# Tuning an antibody against a staphylococcal YpoC-like protein

The target is a YpoC-like domain-containing protein from Staphylococcus, and the binder is an antibody Fv. All structures and binding changes here are computational predictions, not observations.

Target sequence: MIDYKSQFLDLEHQLDALATKRLVGKPPSFELLDDYYHLLISYFKDINHISSIEALDDVHLIIKPFNLEERLTYILQRKHHYMGYQQMKTLKSELIKMHAAYRVRYEDDGAS

Starting design: VH: QVQLVQSGAEVKKPGSSVKVSCKASGGSLSDYNISWVRQAPGQGLEYLGWIVAKFSSAKYNEKFKGRVTITADKSTSTAYMELSSLRSEDTAVYYCARSGSTRSTSDNPFAYWGQGTMVTVSS VL: DVVMTQSPLSLPVTLGQPASISCRSSQSLEDNNGNSFLYWFQQRPGQSPRRLIYKNGIRDSGVPDRFSGSGSGTDFTLKISRVEAEDVGVYYCMQDEPDPPTFGQGTKLEIK

Backbone model:
């Protein structure tokens, strides 16, 4: 099992430190931003049990945040910008919350 | 390196439509955002719209008010731009341009351009 | 739409001399971290445009270091430290946030 929480925290520590120096969206941040995006997509795929995000409207998604395709489009356009990072963090936080709520339902749906 | 190869020149009558193709050669279109820009003879550059090929999600310049349709066919690695209700002022060279790869530091738009497609609208 | 105003529109230059092209936007093109949404393109006679510089100051791969971009806020400059014969063409600035992307009118660089 991939430890997504630990990996997100590690990347966020580095990116937030760059943000305080106004370096998110400048070359020192680019590789970290790419890593963050790939981790986010990997997490999204894992919690939904899918192998690709290329045809989302053809796939049943267990965990689907509001306006997902519009938000992913913005992220792909602005991945190497400060607002792109903020959008990725927001989406990550929403996915974590929605996944936790889903897991609670499974425990509660476990009949007597 | 992925290159963009566009369809050949077209001559059209006013009121008709044109569909220009843009094929990604040497790679997958779904790794890129594809933008469309035109240049009337002797004039500057004008943005038409773009598509995120991975999601087939398109955005358009409001100036064209539903005359432009941008699509992508991932199986053939080809993006398309269709301009309808053609007018003589639509005579231009039409370019596609791509973003950098999602794995590169050049994610920003208009990184690499196709060769252009001349569309002539004559009465 | 954001208006991009270039000056000069015509720029005759002696070979080996510097050239400077100004671009002014009708609103700031910077985010909270000072990242720019400003781009420079070169279009040689009979050719497609070529991106030279993105994020105001980052040269694309293969662009000679005699090209540099600078500026902030609403005022940006493309400099060519020593003009060469292959630099003949039209230069465009562009912004891509907010939508839609808009281009300057172009600056035609010619050899005297």
């Amino acid at each position: 099992m991939i430890d997504y929480k630990s990996q997100f925290l590690d990347l966020e520590h580095q990116l937030d430190a760059l943000a305080t120096k106004r370096l998110v969206g400048k070359p020192p941040s680019f590789e970290l931003l790419d890593d963050y995006y790939h981790l986010l997509i990997s997490y999204f795929k894992d919690i939904n049990h899918i192998s690709s995000i290329e045809a989302l409207d053809d796939v049943h998604l267990i965990i689907k945040p509001f306006n997902l395709e519009e938000r992913l489009t913005y992220i792909l356009q602005r991945k190497h910008h400060y607002m792109g990072y903020q959008q990725m963090k927001t989406l990550k936080s929403e996915l974590i919350k929605m996944h936790a709520a889903y897991r609670v339902r499974y425990e509660d749906d476990g009949a007597s | 390196q992925v290159q963009l190869v566009q369809s050949g020149a077209e001559v059209k009558k006013p009121g008709s439509s044109v569909k220009v193709s843009c094929k990604a050669s040497g790679g997958s279109l779904s790794d890129y955002n594809i933008s469309w820009v035109r240049q009337a003879p002797g004039q500057g550059l004008e943005y038409l719209g773009w598509i995120v090929a991975k999601f087939s999600s398109a955005k358009y310049n409001e100036k064209f008010k539903g005359r432009v349709t941008i699509t992508a066919d991932k199986s053939t690695s080809t993006a398309y731009m269709e301009l309808s209700s053609l007018r003589s002022e639509d005579t231009a060279v039409y370019y596609c341009a791509r973003s950098g790869s999602t794995r590169s530091t050049s994610d920003n738009p208009f990184a690499y351009w196709g060769q252009g497609t001349m569309v002539t609208v004559s009465s | 739409d954001v208006v991009m105003t270039q000056s000069p529109l015509s720029l005759p230059v002696t070979l080996g001399q510097p050239a400077s092209i100004s671009c002014r936007s009708s609103q700031s093109l910077e985010d909270n971290n000072g990242n720019s949404f400003l781009y420079w393109f070169q279009q040689r006679p009979g050719q497609s445009p070529r991106r030279l510089i993105y994020k105001n100051g980052i040269r694309d791969s293969g662009v000679p270091d005699r090209f540099s971009g600078s500026g902030s806020g609403t005022d940006f400059t493309l400099k060519i430290s020593r003009v060469e014969a292959e630099d003949v063409g039209v230069y465009y600035c562009m912004q891509d946030e907010p939508d839609p992307p808009t281009f300057g009118q172009g600056t035609k660089l010619e050899i005297k």

Binder residues are marked HC (heavy chain) or LC (light chain) and numbered sequentially along each chain. Unmarked residues are the target's.

At the start, CDR-H2 rests HC F55 on a hydrophobic patch of I53, L56, L72 and L76. CDR-H3 and CDR-L3 form salt bridges with K79 and R78 respectively, while CDR-L1 and CDR-L2 reach the R22–F30 stretch and the loop around H81.

## HC N33L + HC T105S + HC N108Y

HC N33 grazes L76 and Q77, HC T105 grazes F30 and H80, and HC N108 just reaches H81. What does replacing them do?

Result: The mutant ranks far lower than the start, which remains the baseline. No reliable pose emerges to explain why.

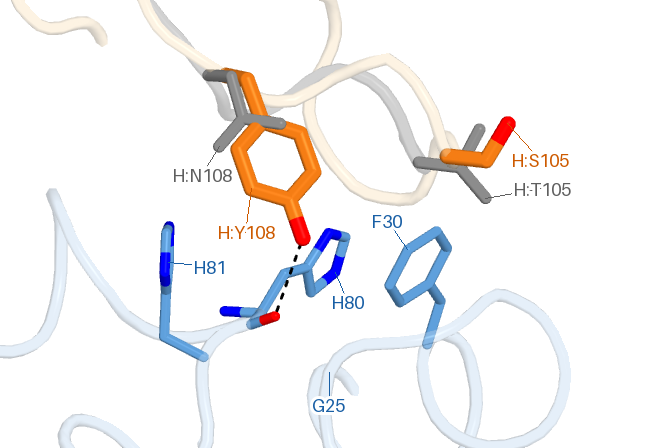
HC N108Y and HC T105S near F30, H80 and H81, with old side chains gray, new ones orange and target residues blue. Each close-up shows one of several predicted models, with close polar atoms joined by dashes; only those that persist from model to model count as bonds in the text.

## LC N33G + LC F37Y

LC N33 lies against Y82, and LC F37 against R78 and H81. What if one loses its side chain and the other gains a hydroxyl?

Result: Predicted binding is stronger, and this becomes the baseline. LC G33 only brushes Y82, which LC D31 now contacts, and LC Y37 keeps H81. Glycine may let the loop resettle, though neither mutation is tested alone.

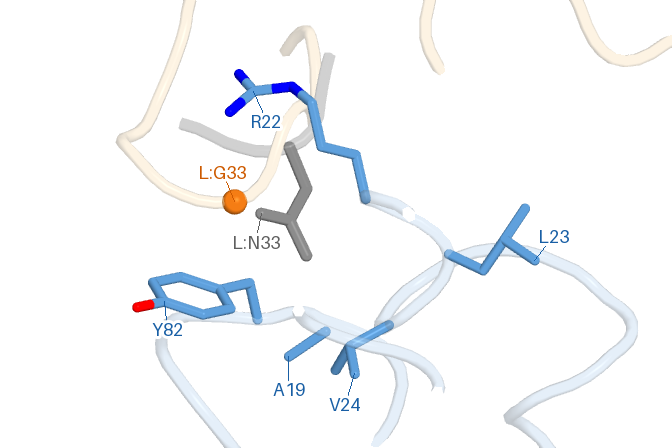
LC N33G near R22, V24 and Y82.

## HC T102Y + LC Y54I + LC I58V

HC T102 touches K79, LC Y54 touches F30, and LC I58 touches P27. How does enlarging the first and shrinking the others fare?

Result: It ranks lower and is dropped. HC Y102 reaches L76 and the K79 backbone, but LC I54 leaves F30 and LC V58 hardly meets P27. Those losses may outweigh the gains.

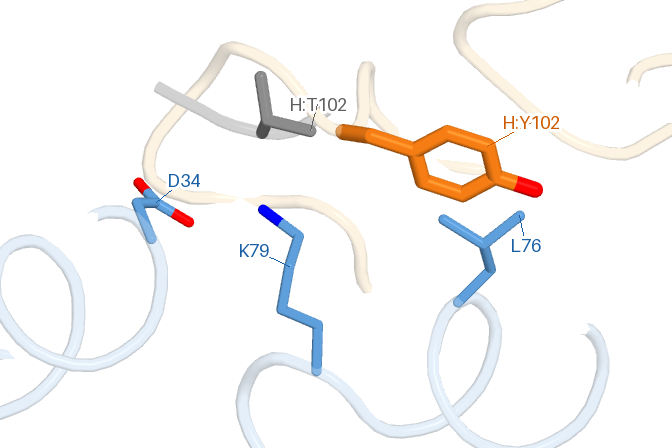
HC T102Y near D34, L76 and K79.

## HC S57Y + LC D31I

HC S57 skims T73, while LC D31 sits against Y82 and M83. Do more hydrophobic residues suit these spots?

Result: Predicted binding is much weaker, so the baseline stays. The pose is too uncertain to suggest a cause.

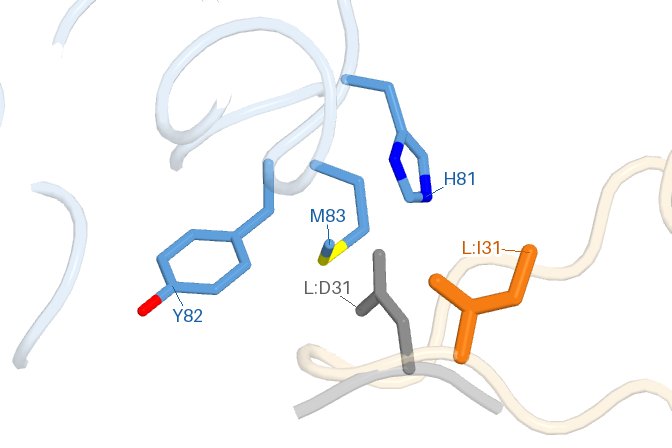
LC D31I near H81, Y82 and M83.

## HC K54I + HC F55L

In CDR-H2, HC K54 contacts E54, and HC F55 contacts I53, E69, L72 and T73. What happens with two branched aliphatic residues?

Result: This mutant ranks higher and is carried forward. HC I54 adds I53, HC L55 trades E69 for L76, and HC N33 and HC S57 gain hydrogen bonds to the L76 backbone and T73 respectively. The pair probably fits the hydrophobic patch more snugly.

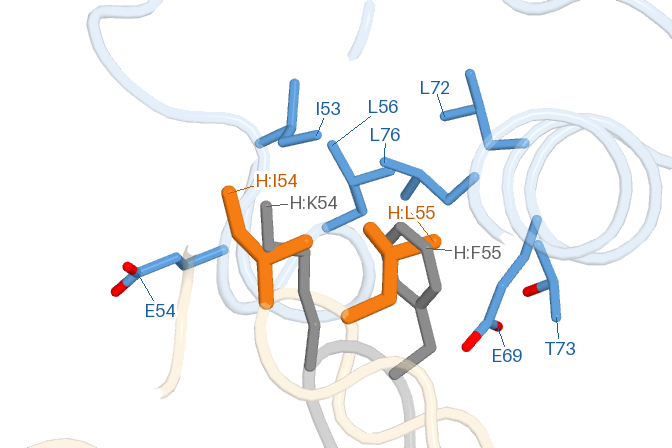
HC K54I and HC F55L near I53, E54, L72 and L76.

## HC S106G + HC N108Y + LC K55N

HC S106 leans on F30, HC N108 brushes F30 and H81, and LC K55 hydrogen-bonds to the G25 and H80 backbones. What does redistributing their bulk do?

Result: Predicted binding is far stronger, giving a new baseline. HC Y108 nestles against F30, H80 and H81 and joins LC N55 in bonding to the G25 backbone. This tyrosine also appears in the low-ranking first mutant, so context seems to matter: smaller neighbours may make room for its ring.

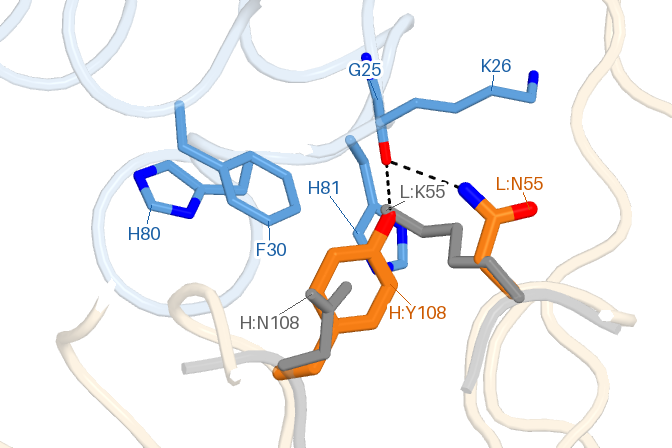
HC N108Y and LC K55N near G25, F30, H80 and H81.

## HC W50H + LC D31V + LC G34S

HC W50 covers Q77, LC D31 grazes Y82, and the LC G34 backbone hydrogen-bonds to K26. How do their replacements compare?

Result: The mutant ranks below the baseline. HC H50 hydrogen-bonds to Q77, LC V31 meets Y82 and LC S34 meets R22, but CDR-L1 loses its bonds to K26, a plausible cost.

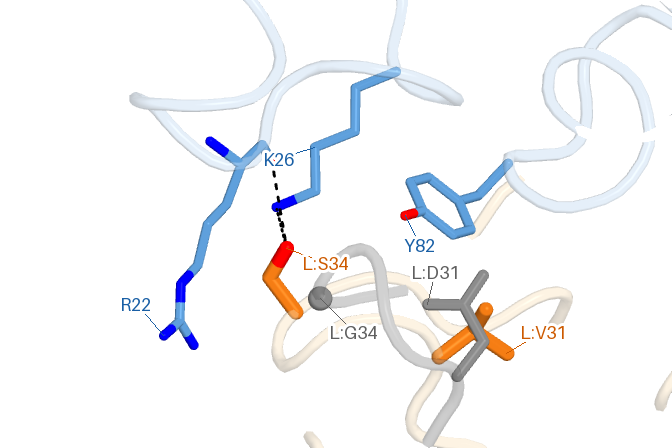
LC G34S and LC D31V near R22, K26 and Y82.

## HC S30R + LC N32E

HC S30 just reaches E54, and LC N32 rests on Y82. Does adding charges matter?

Result: Predicted binding is essentially unchanged, and the baseline stands. LC E32 keeps Y82, and HC R30 forms a salt bridge with E54, perhaps offset by HC D107 losing its bridge to K79.

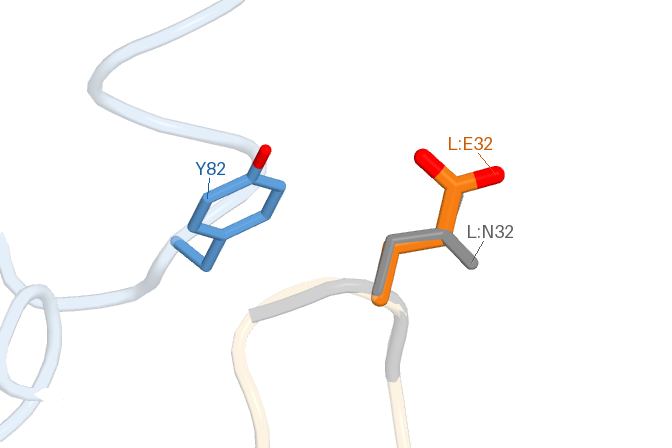
LC N32E beside Y82.

## HC L55F + LC N32R + LC E97F

HC L55 occupies the hydrophobic patch, LC N32 touches Y82, and LC E97 hydrogen-bonds to Y74 and H81. What do larger residues bring?

Result: Predicted binding weakens, and none is kept. HC F55 spreads further and the LC R32 backbone bonds to R22, but LC F97 merely grazes R78. Losing the glutamate's hydrogen bonds may contribute.

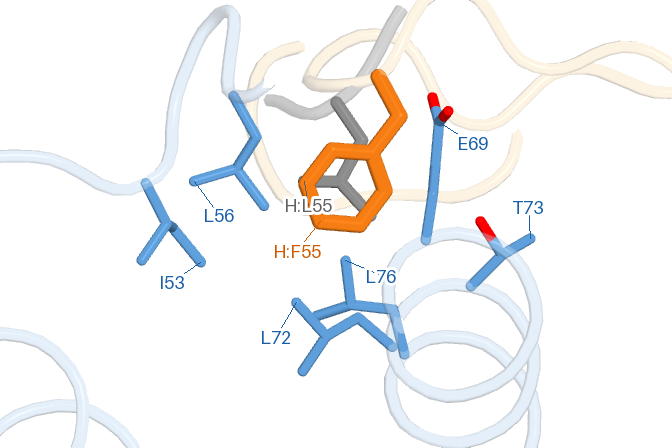
HC L55F near I53, L56, E69 and L72.

## HC L55P + HC G106V + LC D31N

HC L55 contacts I53, L72, T73 and L76, whereas HC G106 skims F30 and H80, and LC D31 skims Y82. How does this trio fare?

Result: It ranks far below the baseline. HC V106 meets F30, but LC N31 has no lasting contact and HC P55 scarcely reaches the patch. Proline is probably too short and rigid here.

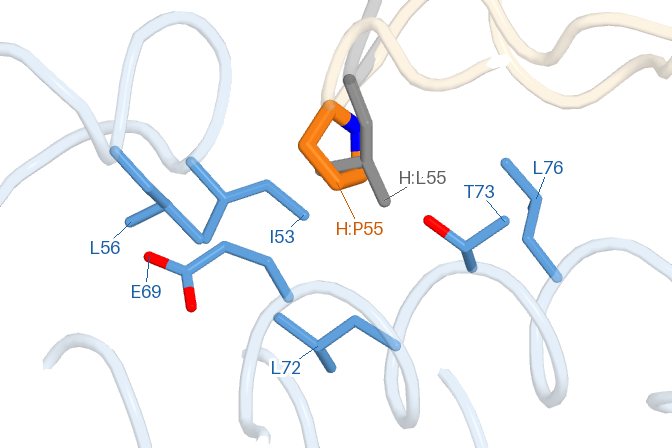
HC L55P near I53, L72, T73 and L76.

## HC I54L + HC R103F

HC I54 sits against I53, E54 and L76, and HC R103 brushes E31. What do leucine and phenylalanine change?

Result: The ranking is about level, so the baseline holds. HC L54 keeps the same partners and HC F103 finds no stable one, suggesting both positions have some latitude.

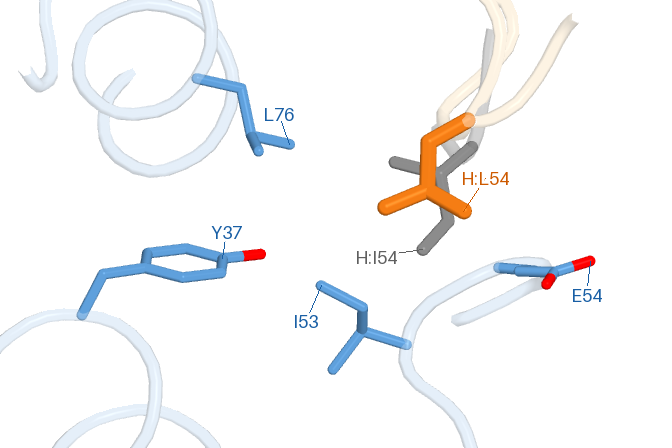
HC I54L near I53, E54 and L76.

## HC G106L + LC D31N

HC G106 lightly touches F30 and H80, as LC D31 does Y82. What follows from adding bulk to one and neutralizing the other?

Result: The mutant ranks lower and is set aside. HC L106 makes no consistent contact, LC N31 grazes R22, and LC N35 loses its K26 bond. Either mutation could be unsettling the loops.

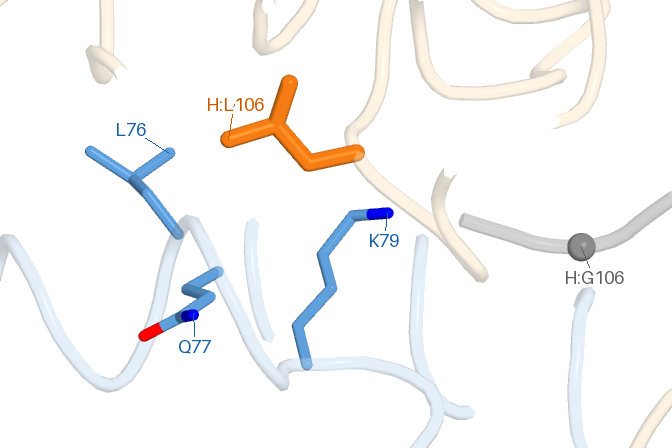
HC G106L near L76, Q77 and K79, with the old binder overlaid on the new pose.

## LC G33E + LC Y54V

LC G33 skims R22, V24, K26 and Y82, while framework residue LC Y54 lies against F30. How do glutamate and valine compare?

Result: Predicted binding is far weaker than the baseline's. LC E33 settles on Y82, but LC V54 misses F30 and LC G34 releases K26. Lost aromatic packing and a stiffer loop are both possible causes.

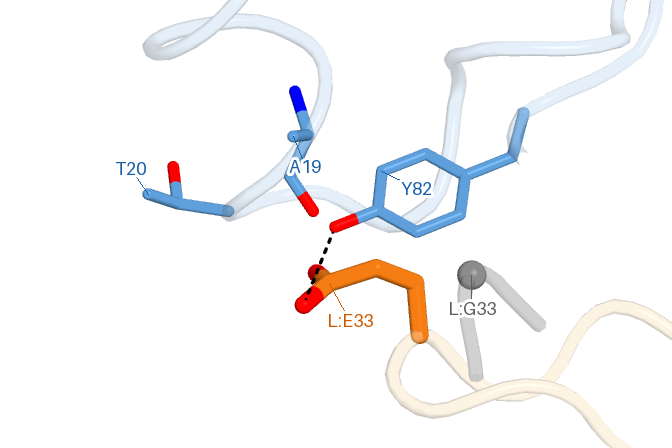
LC G33E near A19, T20 and Y82.

## LC N35S + LC D96I

LC N35 hydrogen-bonds to K26 and the V24 backbone, and the LC D96 backbone bonds to R78. What if one shortens and the other turns hydrophobic?

Result: This pair ranks much lower and is discarded. LC S35 keeps V24 but loses K26, while LC I96 keeps its backbone bond and adds H81. Shorter reach and the loss of a negative charge near R78 may both matter.

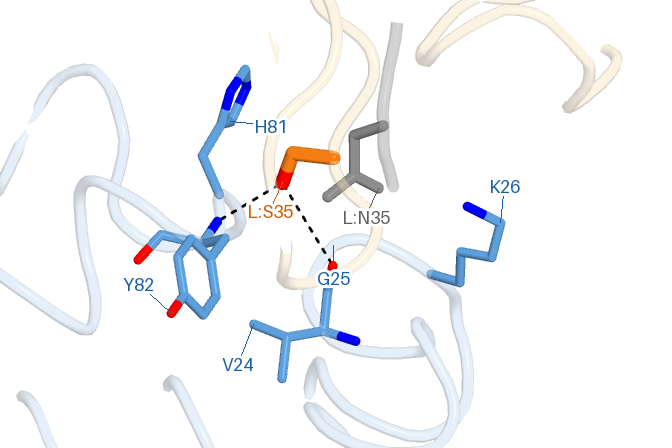
LC N35S near V24, G25 and K26.

## HC K54I + HC F55L + HC S106G + HC N108Y + LC N33G + LC F37Y + LC K55N

The best design carries these seven mutations. Its interface is modelled with confidence, and its predicted binding is far stronger than the start's.

Final design: VH: QVQLVQSGAEVKKPGSSVKVSCKASGGSLSDYNISWVRQAPGQGLEYLGWIVAILSSAKYNEKFKGRVTITADKSTSTAYMELSSLRSEDTAVYYCARSGSTRSTGDYPFAYWGQGTMVTVSS VL: DVVMTQSPLSLPVTLGQPASISCRSSQSLEDNGGNSYLYWFQQRPGQSPRRLIYNNGIRDSGVPDRFSGSGSGTDFTLKISRVEAEDVGVYYCMQDEPDPPTFGQGTKLEIK

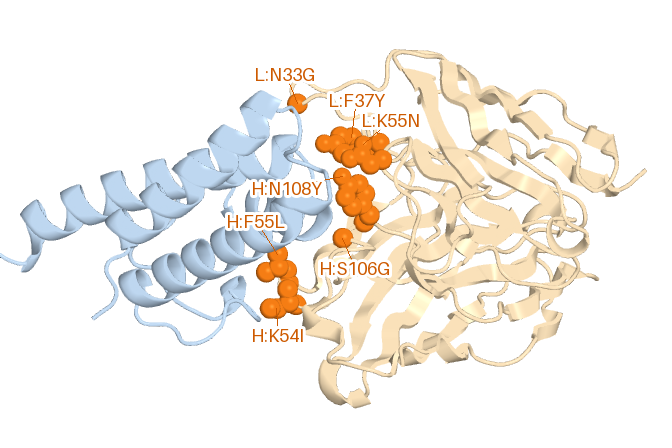
The final complex, with the target pale blue, the binder pale orange and mutated side chains as orange spheres.

## What this target wants

Because mutations come in groups, single-position preferences are inferences. The predictions favor aliphatic residues at HC 54 and HC 55 for the I53, L72 and L76 patch. They also favor HC Y108 against F30, H80 and H81, accompanied by the compact HC G106 and LC N55, with aromatic LC Y54 on F30.

Around these, the favored contacts are polar: HC D107 with K79, LC N35 with V24 and K26, and acidic CDR-L3 residues near R78 and H81. The predictions argue against proline at HC 55, bulk at HC 106, replacing the glycines at LC 33 and LC 34, and making LC 96 or LC 97 hydrophobic.